# Reshaping a nanobody against a TfoX/Sxy family protein

The target is a TfoX/Sxy family protein from Pseudomonadota, possibly a single domain of it. The binding site spans several strands and adjoining loops, mixing methionines and aromatic rings with charged side chains.

Target sequence: MRSALASRKGIVEKKMFGGYCWMLNGNMLCGVEVGRFMFRVGPTLEPAALARPGASPMDITGRPMRGFVWVSAPNALGADLDRWIDLASEYVGALPSK

Starting nanobody: QVQLVESGGGLVQAGGSLRLSCAASGYTSSLEGMGWYRQAPGKERELVAGINDLFGRLYYADSVKGRFTISRDNAKNTVYLQMNSLKPEDTAVYYCAAQNYINGFTEYWGQGTQVTVSS

A model of the two together, with the target as the first chain:
């Protein structure tokens, strides 16, 4: 994740409980925890994102996570990782800076 | 204003137990993570345990796995740290922390509670 984001502007790494996330212009872009990645693709792109290999909905009890997807680590390697970052950047890059 | 109030610290003999509490108040939106850090004299602050609502998981530092348990009261936005089999190395100020990160990274800290484990 870090090396895939190294050339991108406006990225800040933050430590969460049990993982890391990367902020694009102050908004959460993506994150990592053991064995999987999280990508913020937004509600319009979410259905298409969920159709991709290894993607699944983020389901949090009592707190719906619309526009977020889990991607298993094997399905987010190499060029696939860059494609996921690009998809999330399309949505998050259009949000107001924080 | 978000406020975090810790309680439950104190002096305990090695092998003993303590239960820390952290009550959150003053939040206008739900907190996205809550947990505990600790800092011993002359050392950097380190993560002890956390609840990450975004990932829906509990997390523990390797040094406390099997001895400490984090839990949350669903109704009160209160987190607990049950500390068992305490060692002198666990001596530190324990800080409650809360996080929001989805639409801006913000981190909130309690004032800390001292835990001292005598040999």
């Amino acid at each position: 994740m870090r090396s895939a984001l190294a050339s991108r502007k406006g990225i800040v790494e933050k430590k969460m409980f049990g993982g890391y996330c990367w902020m694009l212009n102050g908004n959460m872009l993506c994150g990592v925890e053991v064995g999987r990645f999280m990508f913020r693709v937004g509600p319009t792109l979410e259905p298409a994102a969920l159709a991709r290999p290894g993607a699944s909905p983020m389901d949090i009890t009592g707190r719906p996570m619309r526009g977020f997807v889990w991607v298993s680590a094997p399905n987010a390697l190499g060029a696939d990782l860059d494609r996921w970052i690009d998809l999330a950047s399309e949505y998050v890059g259009a949000l107001p800076s924080k | 204003q978000v406020q975090l109030v810790e309680s439950g610290g104190g002096l305990v003999q090695a092998g003993g137990s303590l239960r820390l509490s952290c009550a959150a108040s003053g939040y206008t939106s739900s907190l996205e993570g809550m947990g505990w850090y600790r800092q011993a004299p002359g050392k950097e602050r380190e993560l002890v345990a956390g609840i990450n609502d975004l990932f829906g998981r509990l997390y523990y530092a390797d040094s406390v796995k099997g001895r400490f348990t984090i839990s949350r009261d669903n109704a009160k936005n209160t987190v607990y740290l049950q500390m068992n089999s305490l060692k002198p190395e666990d001596t530190a100020v324990y800080y409650c922390a809360a996080q929001n990160y989805i639409n801006g990274f913000t981190e909130y800290w309690g004032q800390g509670t001292q835990v001292t484990v005598s040999s």

Everything said here about structures and binding comes from structure prediction, not from laboratory measurement. Numbering runs sequentially along each chain, without an antibody scheme. Mutations are always in the nanobody, and each design is built on and compared with the incumbent, the best so far.

## The CDR3 and CDR2 contacts

The first design mutates phenylalanine 105 to tryptophan in CDR3, where the original ring rests against target Lys14 and Met23. It ranks about level with the starting nanobody, which remains the incumbent. Tryptophan keeps Lys14 but loses Met23, so the larger ring seems to add nothing.

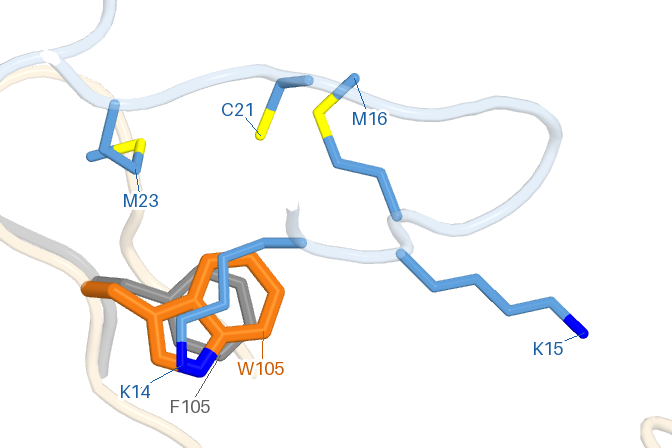
Phe105 to tryptophan near target Lys14 and Met23, with the old side chain gray, the new one orange and target residues blue. The close-ups each come from a single predicted structure, whose polar contacts are dashed; the discussion ignores those that don't recur across predictions.

Next come tyrosine 59 to histidine, asparagine 103 to glutamine and phenylalanine 105 to valine. Besides the Phe105 contacts, this affects Tyr59, which lies against target Phe17 and Gly18 and hydrogen-bonds to Glu33, and Asn103, which hydrogen-bonds to Arg40. The design underperforms in silico. No reliable binding pose emerges, though lost aromatic surface is a plausible cause.

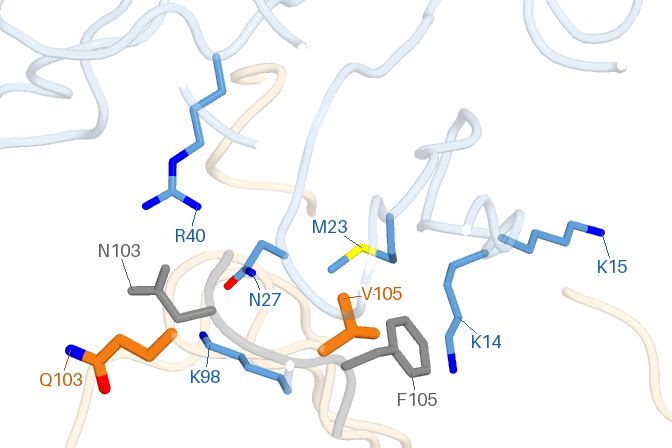
Phe105 to valine and Asn103 to glutamine, with target Lys14, Met23 and Arg40.

In CDR2, leucine 54 to methionine is paired with arginine 57 to lysine. Leu54 sits among target Met28, Met58, Met65 and Phe68, while Arg57 forms a salt bridge with Glu33 near the like-charged Arg36. The pair is predicted to boost binding and becomes the incumbent. Met54 additionally reaches Met38, Lys57 preserves the salt bridge, and Phe105 gains Lys15 and Cys21. Flexible methionine may fit this hydrophobic patch better, but neither mutation is tested alone.

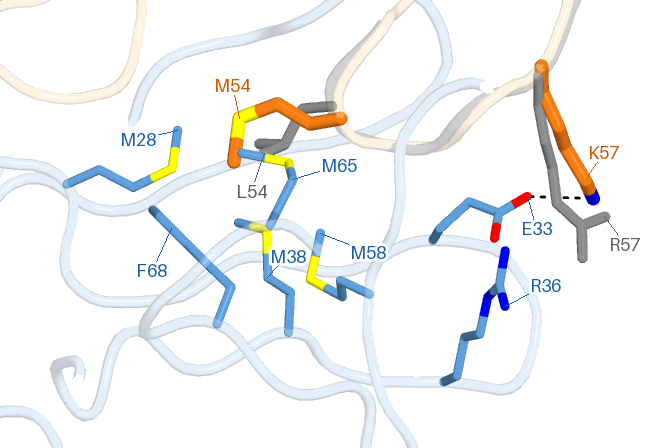
Leu54 to methionine and Arg57 to lysine, with target Met28, Glu33, Arg36, Met38, Met58, Met65 and Phe68.

Glycine 50 to phenylalanine puts a ring at a CDR2 position that only grazes target Phe17. This is computed to be unfavorable. The ring meets Phe17 and Gly18, but the nanobody's Leu47 loses Phe17 and its Lys57 fits less closely against Glu33. The added bulk probably displaces existing contacts.

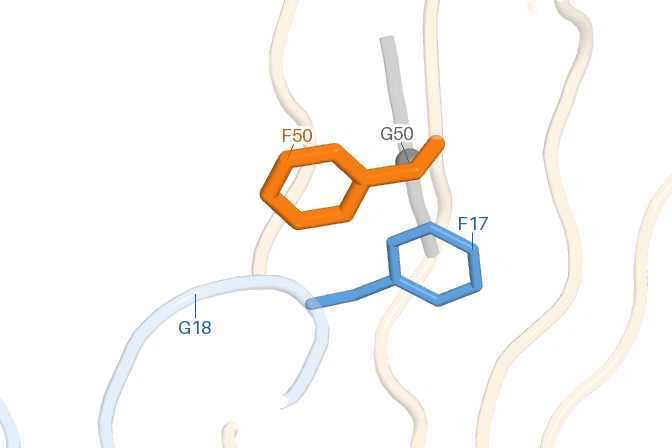
Gly50 to phenylalanine beside target Phe17 and Gly18.

Phenylalanine 105 to tyrosine adds a hydroxyl to the ring now contacting target Lys14, Lys15, Cys21 and Met23. The design outperforms the incumbent in silico and replaces it. Tyr105 slips from Cys21 but hydrogen-bonds to the Lys15 backbone, and the nanobody's Met54 picks up Met16. The new bond may contribute, as it comes with little change in ring size.

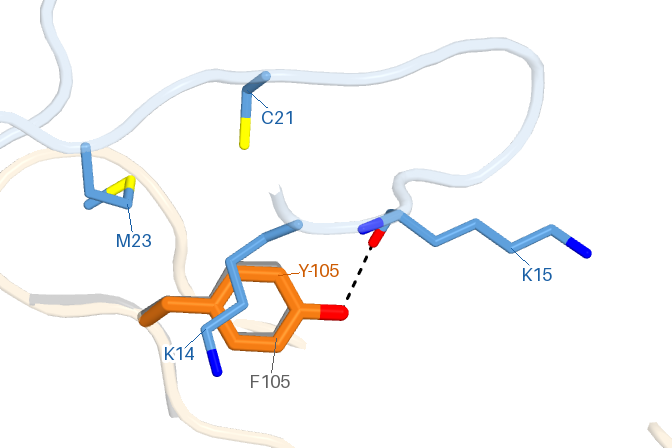
Phe105 to tyrosine among target Lys14, Lys15, Cys21 and Met23.

## Around target Arg40 and Phe17

Aspartate 53 to methionine is combined with asparagine 103 to aspartate. Asp53 began in a salt bridge with target Arg63 but now only brushes Ile60, while Asn103 hydrogen-bonds to Arg40. The ranking hardly moves, so the incumbent stays. Asp103 forms a salt bridge with Arg40, but Met53 finds no stable partner, and its CDR2 neighbors lose contact with Met16 and Gly18.

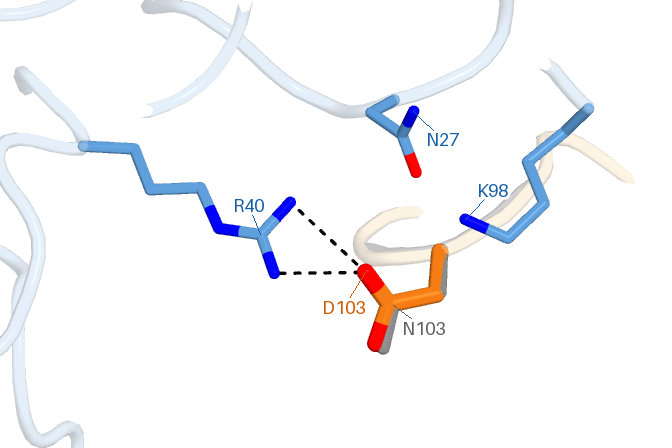
Asn103 to aspartate with target Asn27, Arg40 and Lys98.

Another design joins asparagine 103 to aspartate with isoleucine 51 to methionine and threonine 106 to asparagine. Ile51 skims target Phe17, and Thr106 has no lasting contact. The combination is expected neither to help nor to hurt. The Arg40 salt bridge appears again, while Met51 and Asn106 remain peripheral.

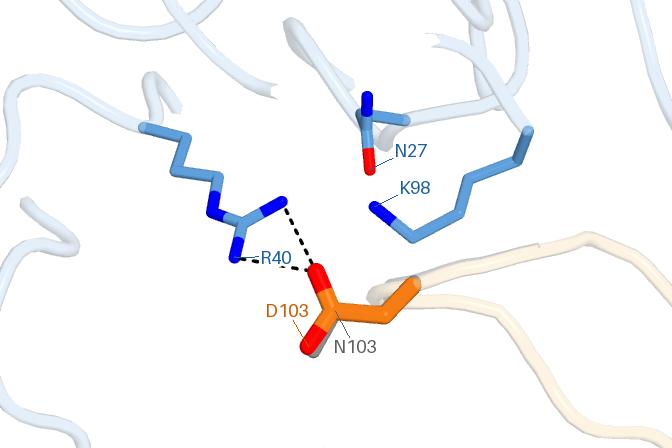
Asn103 to aspartate near target Arg40 and Lys98.

Asparagine 103 to aspartate is then tried alone, placing a negative charge on the hydrogen-bond partner of target Arg40. Predicted binding is essentially unchanged. The salt bridge forms, but the cost of stripping water from a charged group may cancel its advantage.

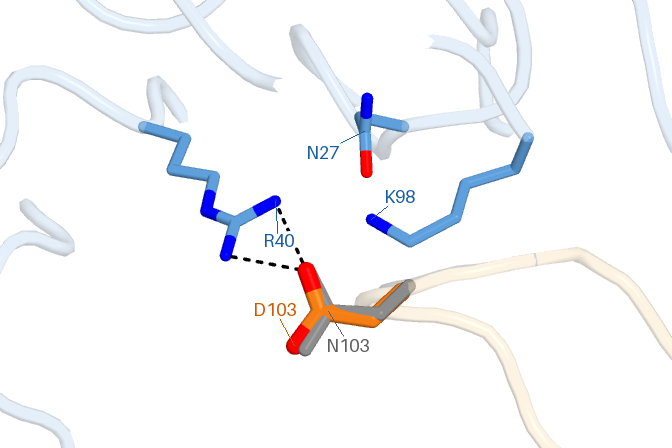
Asn103 to aspartate beside target Asn27 and Arg40.

Isoleucine 51 to methionine, at the fringe of target Phe17, now accompanies asparagine 103 to aspartate, opposite Arg40. This ties with the incumbent in silico. The salt bridge recurs, and Met51 engages Phe17 no more than isoleucine does.

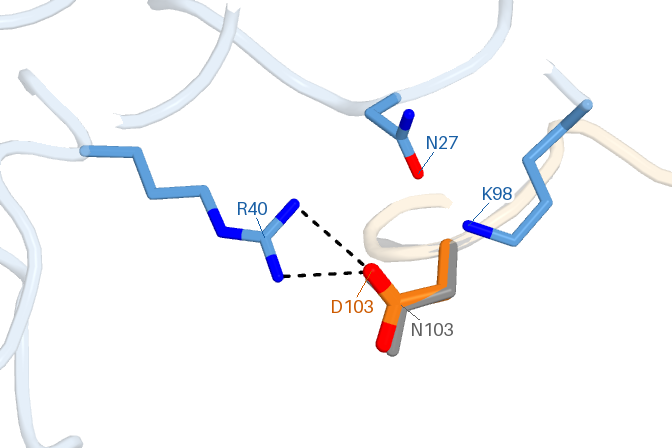
Asn103 to aspartate facing target Arg40, with Asn27 and Lys98 nearby.

Glycine 50 to proline and aspartate 53 to glutamate alter CDR2 residues in glancing contact with target Phe17 and Ile60, respectively. The pair ranks far lower. No dependable pose is found; proline may crowd position 50 or distort its backbone, though glutamate could share the blame.

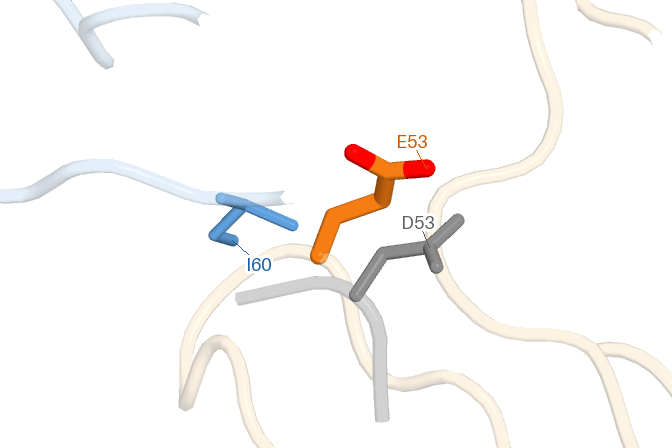
Asp53 to glutamate near target Ile60.

The next mutations are glycine 35 to valine in CDR1 and glycine 104 to asparagine in CDR3. Gly35 lightly touches target Phe17, and Gly104 makes a backbone-to-backbone hydrogen bond with Gly26. Together they are predicted to diminish binding sharply, and the complex cannot be placed with confidence. Either site may need glycine's small size or backbone freedom.

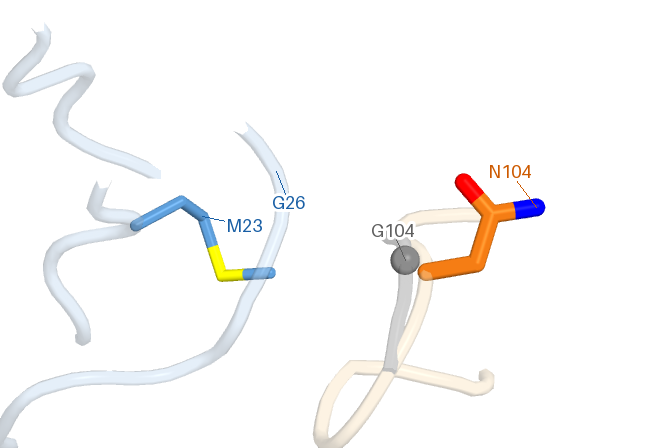
Gly104 to asparagine beside target Met23 and Gly26.

Serine 30 to arginine, at a CDR1 position without a stable contact, joins isoleucine 51 to methionine near target Phe17 and asparagine 103 to aspartate at Arg40. The effect is computed to be neutral. The salt bridge returns, but Arg30 finds no partner despite its length, and Met51 stays marginal.

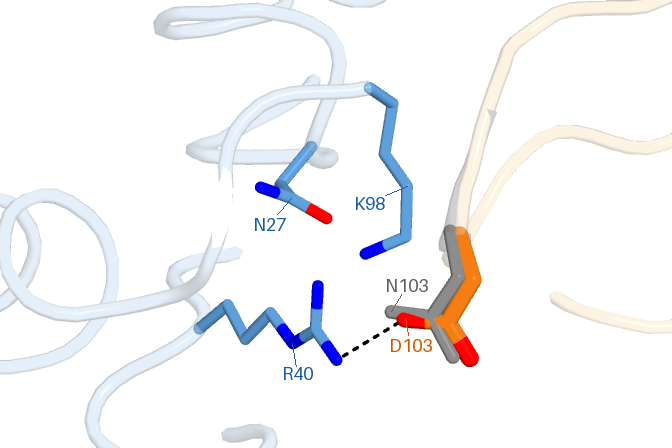
Asn103 to aspartate alongside target Arg40, Asn27 and Lys98.

Glycine 50 to tyrosine revisits the position bordering target Phe17. It is computed to be strongly unfavorable. Tyr50 contacts Phe17 and Gly18 and hydrogen-bonds to the Gly18 backbone, yet the nanobody's Tyr59 loses Phe17 and its Met54 loses Met16. As with phenylalanine, the new contacts seem to come at the expense of better ones.

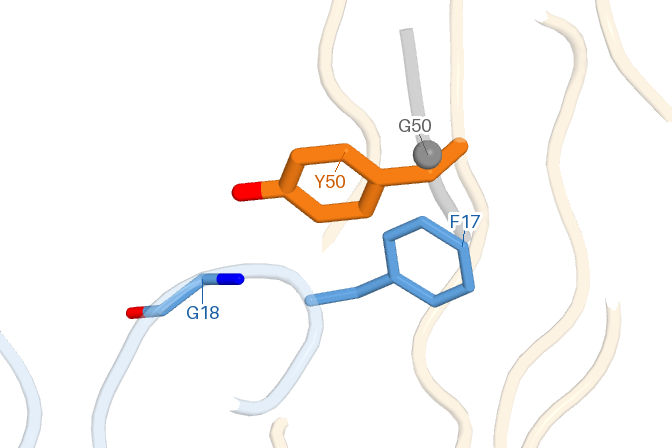
Gly50 to tyrosine against target Phe17 and Gly18.

Aspartate 53 to methionine, asparagine 103 to aspartate and threonine 106 to asparagine are now combined. Asp53 grazes target Ile60, Asn103 bonds to Arg40, and Thr106 holds no steady contact. This design ranks higher and becomes the incumbent. Asp103 makes its salt bridge, while Met53 and Asn106 gain nothing and CDR2 loses its Met16 contact from Met54 and its Gly18 contact from Phe55. Each mutation has appeared in neutral designs, and the contacts do not explain the improvement.

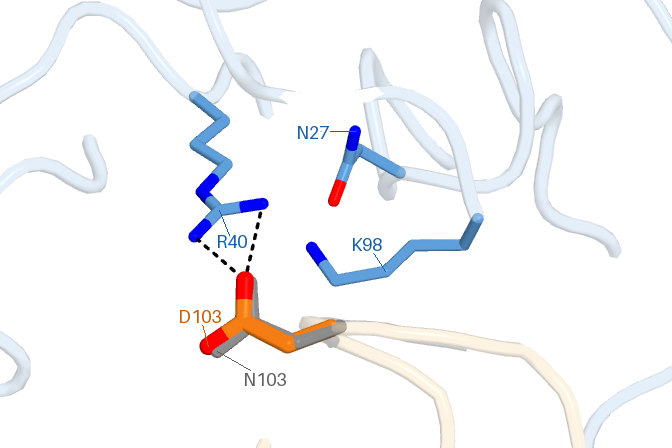
Asn103 to aspartate amid target Asn27, Arg40 and Lys98.

## The CDR3 tyrosines

Tyrosine 105 to histidine changes the ring that, in this incumbent, covers target Lys14, Lys15, Cys21 and Met23 and bonds to the Lys15 backbone. The mutation is expected to hurt badly. His105 keeps no stable contact, and the nanobody's Phe55 and Tyr59 lose interactions with Met16 and Glu33. A smaller, more polar ring probably cannot hold this largely nonpolar surface.

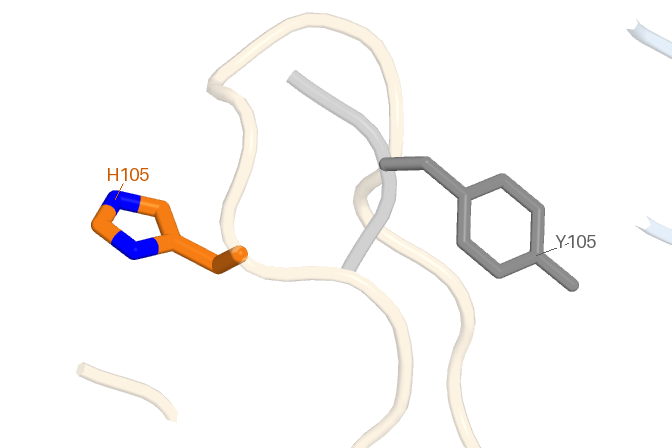
Tyr105 to histidine, with the old binder laid onto the new pose and no target residue close enough to draw.

Tyrosine 105 to phenylalanine removes only the hydroxyl that bonds to target Lys15. It ranks about the same, and Tyr105 stays. Phenylalanine retains all the packing, suggesting that the ring does most of the work and that the hydroxyl's earlier benefit depends on context.

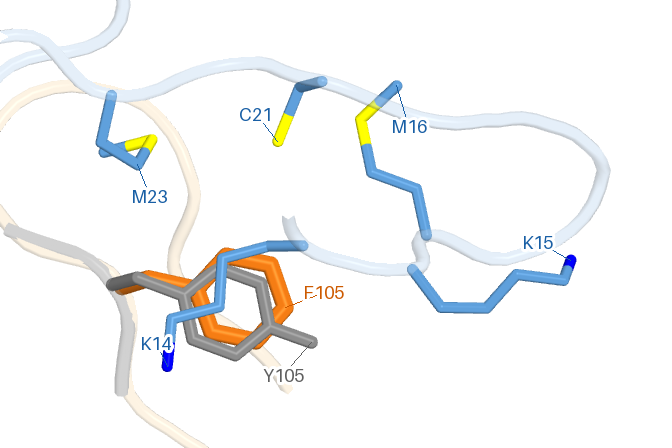
Tyr105 to phenylalanine with target Lys14, Lys15, Cys21 and Met23.

Glycine 33 to arginine comes with tyrosine 101 to phenylalanine and tyrosine 105 to tryptophan, the latter on the Lys14 patch. Gly33, in CDR1, brushes target Phe17; Tyr101 lies against Met16 and Met28 and now hydrogen-bonds to the Phe17 backbone. The design underperforms severely in silico, with no trustworthy pose. Tryptophan was tolerated earlier, so crowding by arginine or the missing Tyr101 hydroxyl seems more suspect.

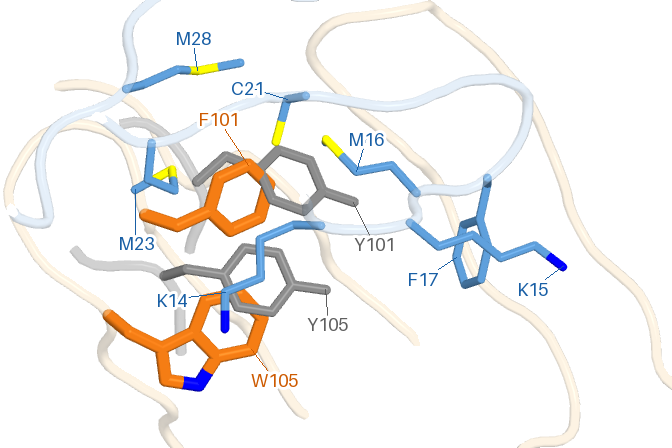
Tyr101 to phenylalanine and Tyr105 to tryptophan, with target Lys14, Met16, Phe17, Met23 and Met28.

Tyrosine 59 to serine, tyrosine 101 to arginine and tyrosine 105 to arginine replace the rings lying on target Phe17, Met16 and Met23, respectively. Predicted binding falls steeply, and no pose is convincing. Lost aromatic packing and added positive charge near target Lys14 and Lys15 could both contribute.

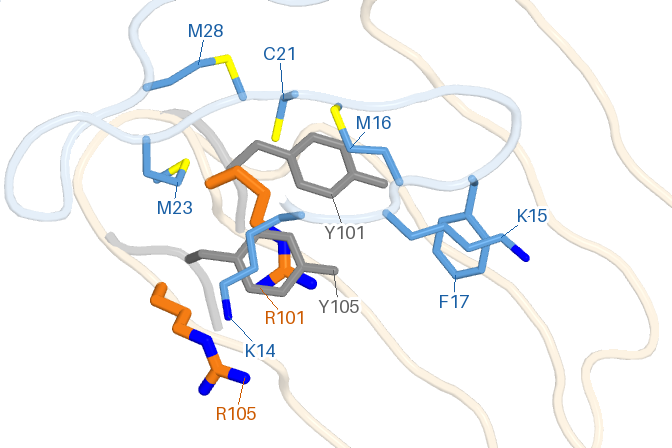
Tyr101 and Tyr105 to arginine near target Lys14, Lys15, Met16, Met23 and Met28.

Tyrosine 101 to phenylalanine and aspartate 103 to asparagine alter the partners of the target's Phe17 backbone and Arg40. The design ranks lower. Phe101 keeps Met16 and Met28 but lacks the hydrogen bond, Asn103 returns to hydrogen-bonding with Arg40, and Tyr105 loses much of its packing. Since the exchange at 103 was neutral alone earlier, the missing hydroxyl is the likelier cause, though it is not isolated.

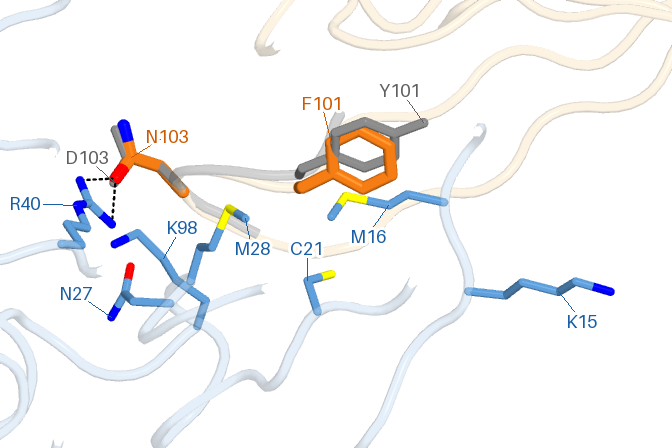
Tyr101 to phenylalanine and Asp103 to asparagine, with target Met16, Met28 and Arg40.

## The interface as a whole

The best design carries Met53, Met54, Lys57, Asp103, Tyr105 and Asn106. It ranks far above the starting nanobody, with a confidently predicted interface.

Its sequence: QVQLVESGGGLVQAGGSLRLSCAASGYTSSLEGMGWYRQAPGKERELVAGINMMFGKLYYADSVKGRFTISRDNAKNTVYLQMNSLKPEDTAVYYCAAQNYIDGYNEYWGQGTQVTVSS

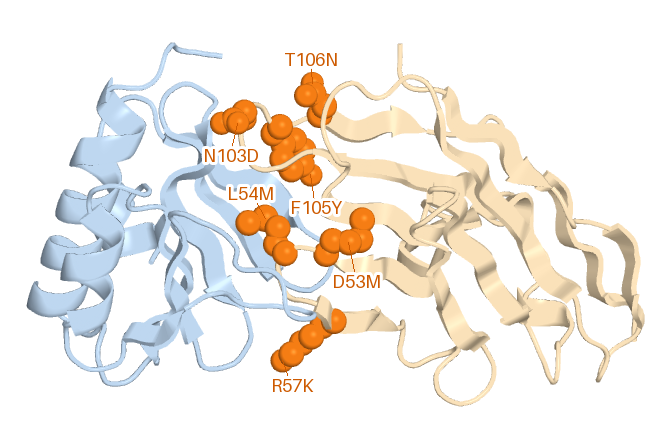
The whole complex, with the target pale blue, the nanobody pale orange and the side chains that differ from the start as orange spheres.

The predictions favor a nanobody that surrounds target Phe17 with Tyr37, Leu47, Asn52, Tyr59, Gln99 and Tyr101. In CDR2, they favor a flexible hydrophobic residue at 54 for the target's methionine-rich patch, Phe55 against Trp70, and a positive charge at 57 for Glu33.

In CDR3, Ile102 and Gly104 make backbone hydrogen bonds with target Met28 and Gly26. The models prefer tyrosine at 101, aspartate or asparagine at 103 facing Arg40, and tyrosine or phenylalanine at 105.

They disfavor bulky rings at 50 and histidine at 105. On the less direct evidence of combined mutations, it also looks safer to keep the nanobody's interface tyrosines and its glycines at 33, 35 and 104.